The target was the FAD-binding FR-type domain of the ferric vulnibactin reductase VuuB from Vibrio vulnificus.

Target sequence: VYPMLLDFVRKETISKNLLRVTLTGEDLIGFPEDQNGSHIKVFFPNQASGILQLPVREGDNVIWPEHKPVPRAYSVRQYRAAVNELDIDFVTHGEETPGGGWALKADIGSQIGLIGPAGPDPLI

Starting minibinder: SLSPRERLVRLLTPLVHAQSAEDAERYLRFVVNKIHRSARAAGSSGREERAFDELLRRAPGYAEEWGRASSEAERIALVQRIKDDVIRLFQ

Folding the sequences together gives this model.
């Protein structure tokens, strides 16, 4: 599935400016194991609207949504296939940043999009 | 494609590791409502609608049981029972 839509499960403060967020979702089923440190691209809600919409692939074309998501690079911390959970560590610098700010405010019901591991070329 | 029942059963496992009874209830409600919305869009039956309503009605009780559990093993057993309830309600 492209991009995957993932749901917030829980978060844990690892250190002063580091939050570990655990995500799940049907789209995550089958995510490859042993990907610690692998590159992923995370899509956060549109900064102005707060709405998360994801691009859709139709053949060789990508259809971008009205509420454009904010993409940022992250790394897989750990995927646990037995329980279908993905951990991502977020460095935080206040609530206004797209990724760290999202993580600080994240709660049950929060969602992100995800491409990876070894995500697609830059055109998407 | 998976039925609403199958989708719910697959999505309930994270309840085992909720950080509180409140979060367990919130997550359960979130998953039920998410699957309910897609089922309704696909033309859900009366039985399916009653099953979704019943799960939401039971959610506070499940959360109370979750909070009383003293071990991961007890939480796993509870989540399995919730999955069994889902299967029965959608039969």
């Amino acid at each position: 599935v492209y991009p995957m839509l993932l749901d917030f499960v829980r978060k844990e403060t690892i250190s002063k400016n580091l939050l570990r967020v655990t995500l799940t979702g049907e789209d995550l089923i089958g995510f490859p194991e042993d990907q610690n440190g692998s590159h992923i691209k995370v899509f956060f809600p549109n900064q102005a609207s707060g709405i998360l919409q994801l691009p859709v692939r139709e053949g060789d074309n990508v259809i971008w949504p009205e509420h454009k998501p904010v993409p940022r690079a992250y790394s897989v911390r750990q995927y646990r296939a037995a329980v279908n959970e993905l951990d991502i560590d977020f460095v935080t610098h206040g609530e206004e940043t797209p990724g760290g700010g999202w993580a600080l405010k994240a709660d049950i019901g929060s969602q992100i999009g995800l491409i990876g591991p070894a995500g697609p070329d830059p055109l998407i | 494609s998976l039925s609403p029942r199958e989708r719910l059963v697959r999505l309930l496992t994270p309840l085992v590791h909720a950080q509180s009874a409140e979060d367990a209830e919130r997550y359960l409600r979130f998953v039920v409502n998410k699957i309910h919305r897609s089922a309704r869009a696909a033309g859900s039956s009366g039985r399916e609608e009653r099953a979704f309503d019943e799960l939401l009605r039971r959610a506070p009780g499940y959360a109370e049981e979750w909070g009383r559990a003293s071990s991961e093993a007890e939480r796993i057993a509870l989540v399995q029972r919730i999955k069994d309830d889902v299967i029965r309600l959608f039969q």

All structures and outcomes here are computed predictions, and none was measured in a lab.

## Variant 1: R7P, Q19F

R7P with Q19F was predicted to weaken binding greatly. Binder R7 had formed a salt bridge with target E26, and binder Q19 a hydrogen bond to the backbone of target K11. Neither replacement can make those bonds, which may explain why no reliable pose emerged.

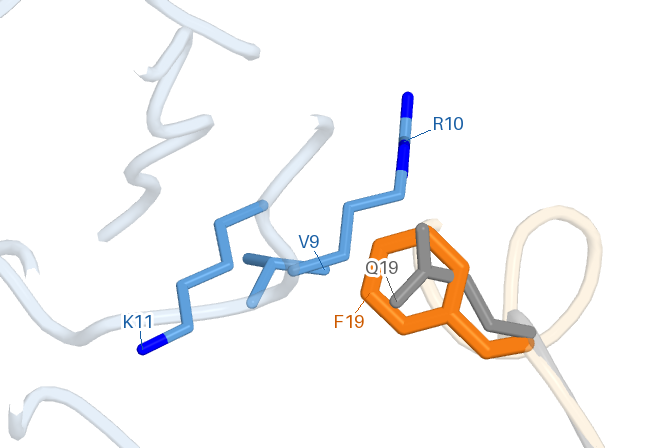
Q19F overlaid on the earlier pose, with the old side chain gray, the new one orange and target V9, R10 and K11 blue. Throughout, dashed lines are the polar contacts of just the one model drawn; the text counts only contacts that most of the models share.

## Variant 2: A18S, R26K

With A18S and R26K, the modelled interface improved. Binder K26 kept arginine's salt bridge to target D107 and its contact with I108, while loop position 18 still had no steady partner. Binder H17 gained a backbone hydrogen bond to target R10, though neither edit alone can be credited. Both were carried forward.

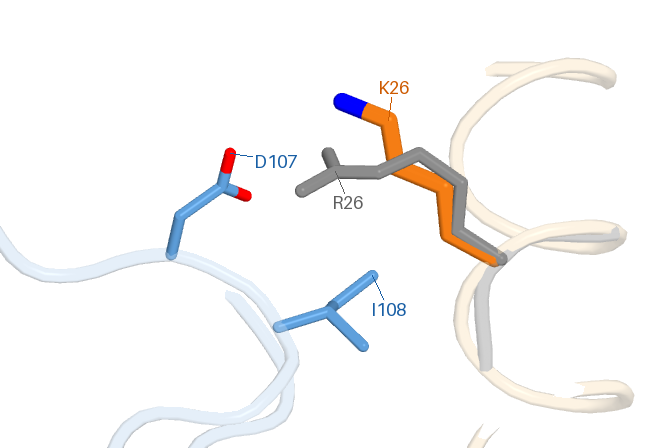
R26K beside target D107 and I108.

## Variant 3: R7K, F30W

R7K and F30W were expected to reduce affinity relative to variant 2. Lysine preserved the salt bridge to target E26, and tryptophan added target Q111 to phenylalanine's contacts with D7, I108 and G109. Binder H17 lost its backbone hydrogen bond, but the contacts offered no clear explanation.

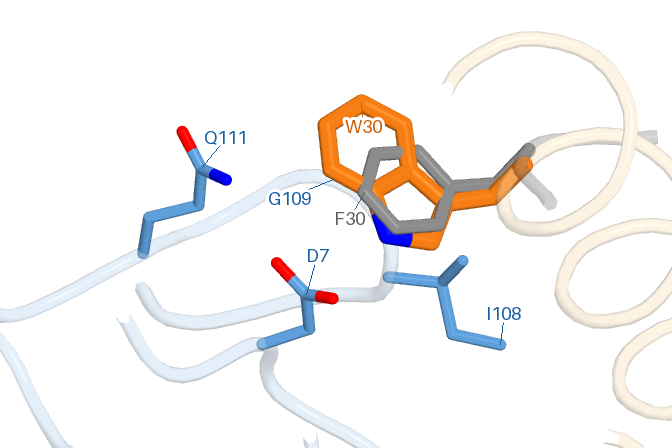
F30W with target D7, I108, G109 and Q111.

## Variant 4: Q19E, A24F

Q19E plus A24F was predicted to be very damaging. Binder E19 still lay against target R10 but lost the hydrogen bond to the K11 backbone, probably because glutamate lacks glutamine's amide donor. Binder position 24 made no lasting target contact before or after, although a bulky ring there could have disturbed the fold.

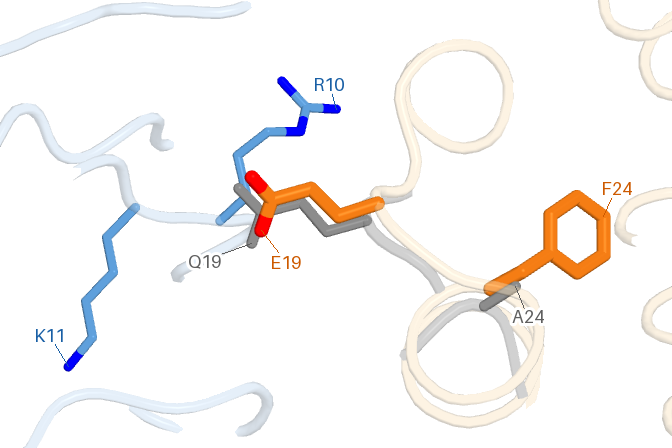
Q19E and A24F, shown with target R10 and K11.

## Variant 5: L11R, H17Q

After L11R and H17Q, the modelled interface deteriorated sharply, leaving no dependable pose. Binder L11 had rested on target G25 and E26, and binder H17 had made a backbone hydrogen bond to target R10. Arginine may have been too long for the leucine site.

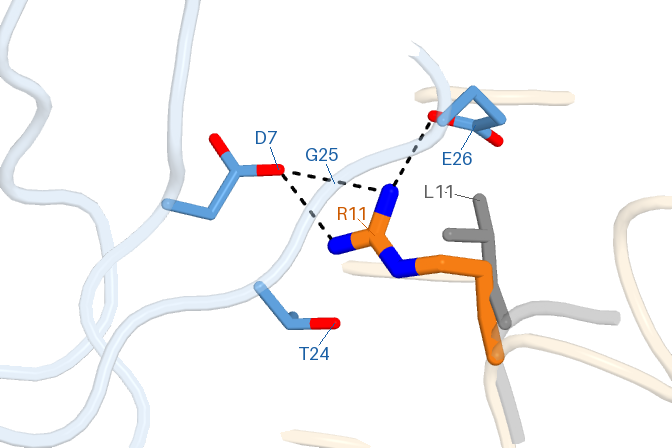
L11R near target D7, T24, G25 and E26.

## Variant 6: P14R, I35N

P14R and I35N were expected to reduce affinity severely, and the binder's placement became uncertain. Its compact P14 had fitted against target V9 and T24, where arginine may have lacked room. Binder I35 had only grazed target E26, so any effect of asparagine might have come through the second helix.

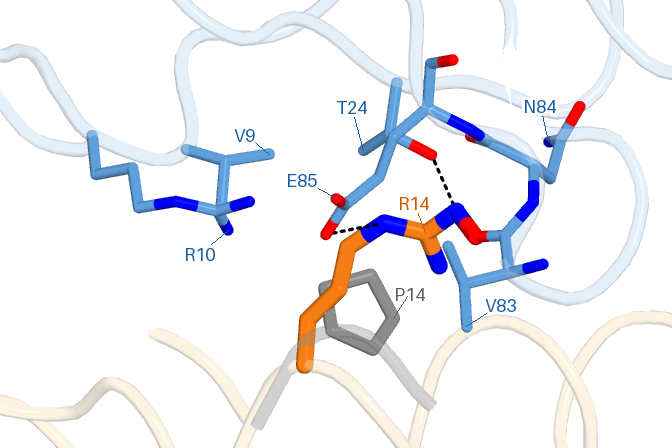
P14R among target V9, R10, T24, V83, N84 and E85.

## Variant 7: R7Y, K26Y

The pair R7Y and K26Y was predicted to weaken binding substantially. The original side chains had formed salt bridges with target E26 and D107, respectively. Removing a positive charge from each contacting helix plausibly contributed to the lack of a settled pose.

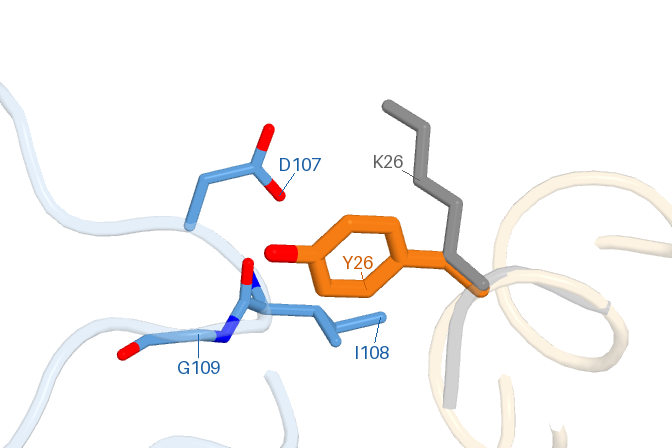
K26Y overlaid on the earlier pose beside target D107, I108 and G109.

## Variant 8: R10N, H17Y, Q19I

Combining R10N, H17Y and Q19I made the modelled interface much worse, and the pose shifted. Binder N10 scarcely reached target I29, where arginine had packed. Tyrosine kept the backbone bond to target R10 and added contact with V83, while isoleucine lost the bond to target K11. The losses apparently outweighed the new packing.

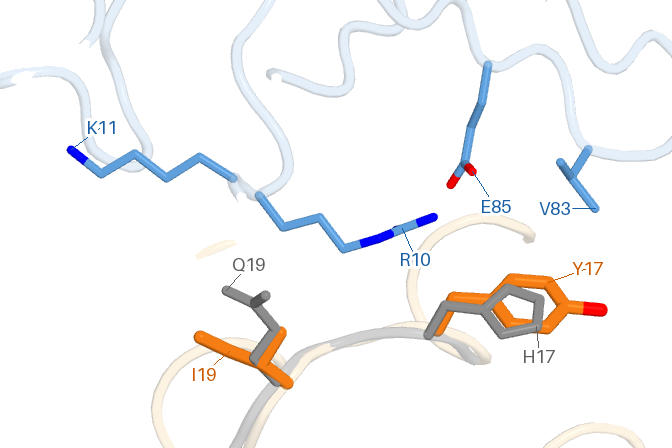
H17Y and Q19I with target R10, K11, V83 and E85.

## Variant 9: K34Y, I35N

K34Y with I35N was predicted to be highly damaging, and no credible pose remained. Tyrosine could not replace the lysine's salt bridge to target D7. However, I35N had also appeared in variant 6, so the lost charge may have been only part of the cause.

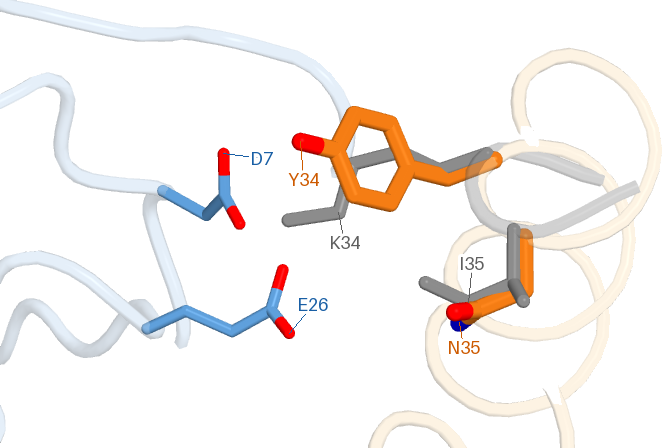
K34Y and I35N overlaid on the earlier pose, with target D7 and E26.

## Variant 10: T13L, Y27W, K34V

With T13L, Y27W and K34V, expected affinity fell steeply and the binder could not be placed reliably. Binder T13 had touched target V83, binder Y27 had met target T24 and I108, and binder K34 had paired with target D7. Crowding by tryptophan and the missing charge were both possible causes.

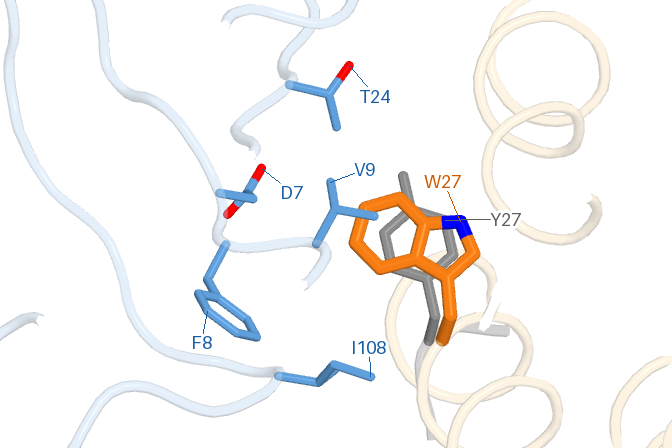
Y27W near target D7, F8, V9, T24 and I108.

## Variant 11: R10W, P14N

R10W and P14N were predicted to weaken binding markedly, leaving the pose unresolved. Binder R10 had lain against target I29, and binder P14 against target V9 and T24. A rigid indole and a polar amide may have fitted those sites poorly.

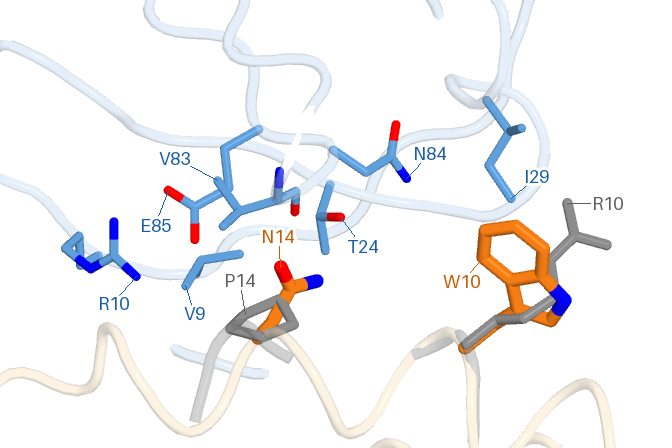
R10W and P14N overlaid on the earlier pose, with target residues including V9, T24 and I29.

## Variant 12: D23E, F30Y

D23E with F30Y was expected to reduce affinity. Binder D23 had packed against target I108, despite the like charge of nearby D107, whereas glutamate only brushed I108. Tyrosine kept phenylalanine's contacts and added a hydrogen bond to target D7, perhaps too little to repay the lost packing or the cost of desolvating a hydroxyl.

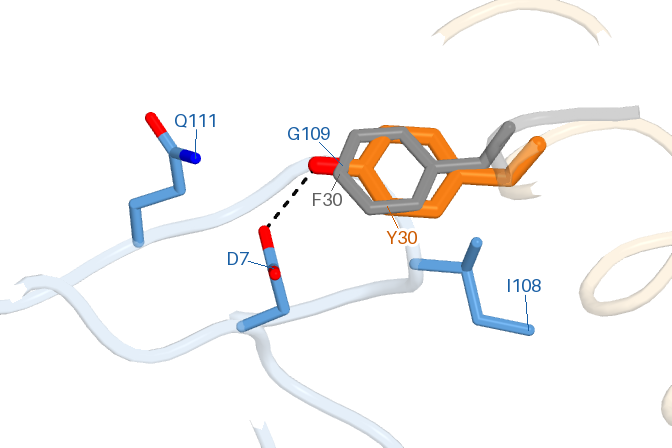
F30Y beside target D7, I108, G109 and Q111.

## Variant 13: L11Q, T13P, Y27F

L11Q, T13P and Y27F were predicted to strengthen binding over variant 2. Glutamine gave up leucine's contact with target G25 but hydrogen-bonded to E26. Proline stayed on target V83, and phenylalanine kept target T24 while losing I108. Binder H17 traded its backbone bond for packing against target R10 and V83.

The new hydrogen bond and packing may both have helped. All three edits were carried forward in the best design so far.

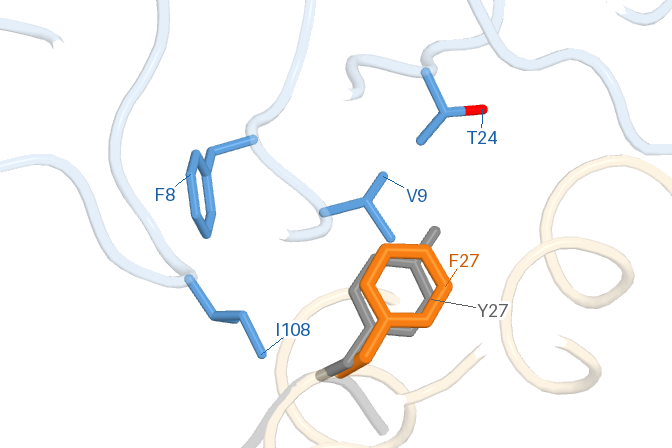
Y27F with target F8, V9, T24 and I108.

## Variant 14: R10L, Q19R, F27Y

Under R10L, Q19R and F27Y, the modelled interface deteriorated relative to variant 13. Leucine maintained contact with target I29, as did tyrosine with target T24. Binder R19 still touched target R10 but lost the bond to the K11 backbone. That loss, along with the neighbouring like charges, was a likely contributor.

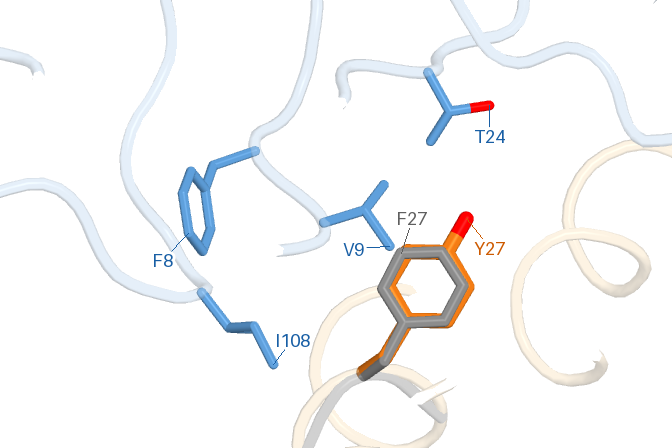
F27Y with target F8, V9, T24 and I108.

## Variant 15: R7Y, P14H

R7Y and P14H were predicted to be severely damaging and gave no trustworthy pose. Tyrosine removed the charge that had paired with target E26. Histidine was probably too large for proline's place among target V9, T24 and E85.

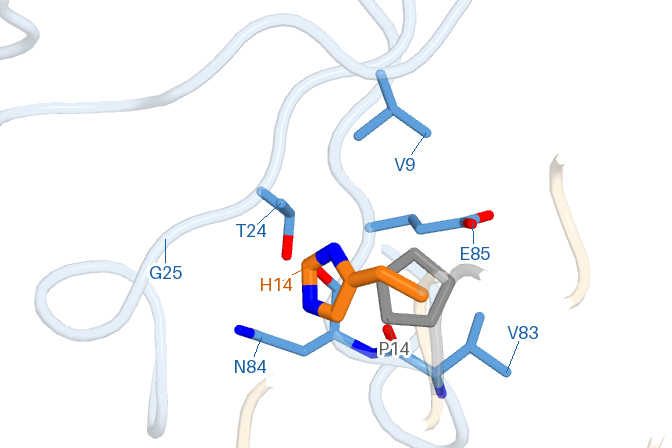
P14H overlaid on the earlier pose, with target residues including V9, T24 and E85.

## Variant 16: R10I, H17E

R10I plus H17E was expected to reduce affinity greatly, and no convincing pose was found. Binder R10 had contacted target I29, while binder H17 had sat against target R10 and V83. Glutamate might have paired with that arginine, but any such benefit evidently did not offset the other changes.

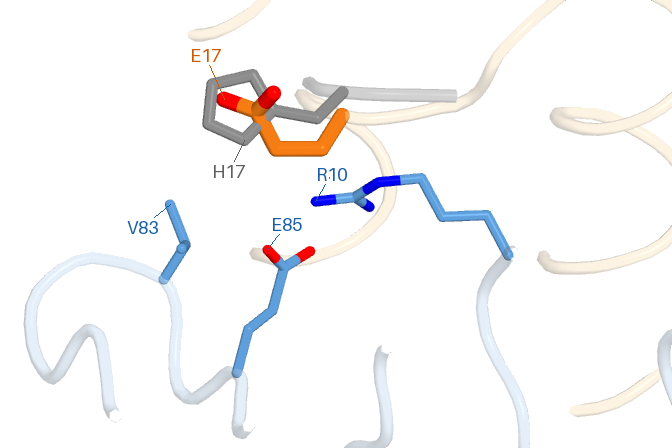
H17E near target R10, V83 and E85.

## Variant 17: R7K, Q19E

R7K with Q19E was predicted to weaken binding by a large margin. Lysine touched target E26 without the salt bridge it had kept in variant 3, and binder Q11 lost its hydrogen bond to the same residue. Glutamate again failed to bond to the backbone of target K11, so the combined loss of polar contacts was the probable cause.

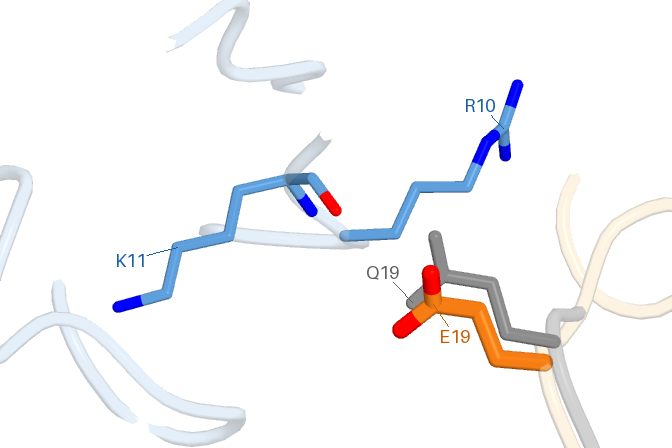
Q19E beside target R10 and K11.

## Final design

Variant 13 was the best overall, with a modelled interface that was confidently placed and far better than the starting one. It carried L11Q, T13P, A18S, R26K and Y27F.

Final sequence: SLSPRERLVRQLPPLVHSQSAEDAEKFLRFVVNKIHRSARAAGSSGREERAFDELLRRAPGYAEEWGRASSEAERIALVQRIKDDVIRLFQ

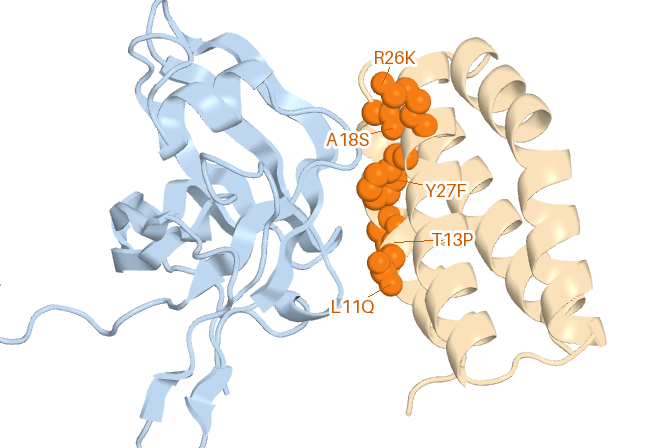
The final complex, with the target pale blue, the binder pale orange and side chains that differ from the start as orange spheres.

The predictions favored positive binder side chains opposite the target's acidic residues: R7 at E26, K26 at D107 and K34 at D7. They also favored neutral amides, with binder Q11 bonding to target E26 and binder Q19 to the backbone of target K11.

For packing, the preferred design placed compact P13 on target V83 and P14 among target V9, T24 and E85. Binder R10 lay on target I29, and binder H17 on target R10 and V83. On the second helix, binder D23 met target I108, while the plain aromatic rings of F27 and F30 covered target T24 and the D7, I108 and G109 patch, respectively.

Because edits always came in groups, these preferences remain inferences. The predictions argued against replacing binder P14 or Q19, removing the salt-bridging charges, enlarging F30 or putting asparagine at binder position 35.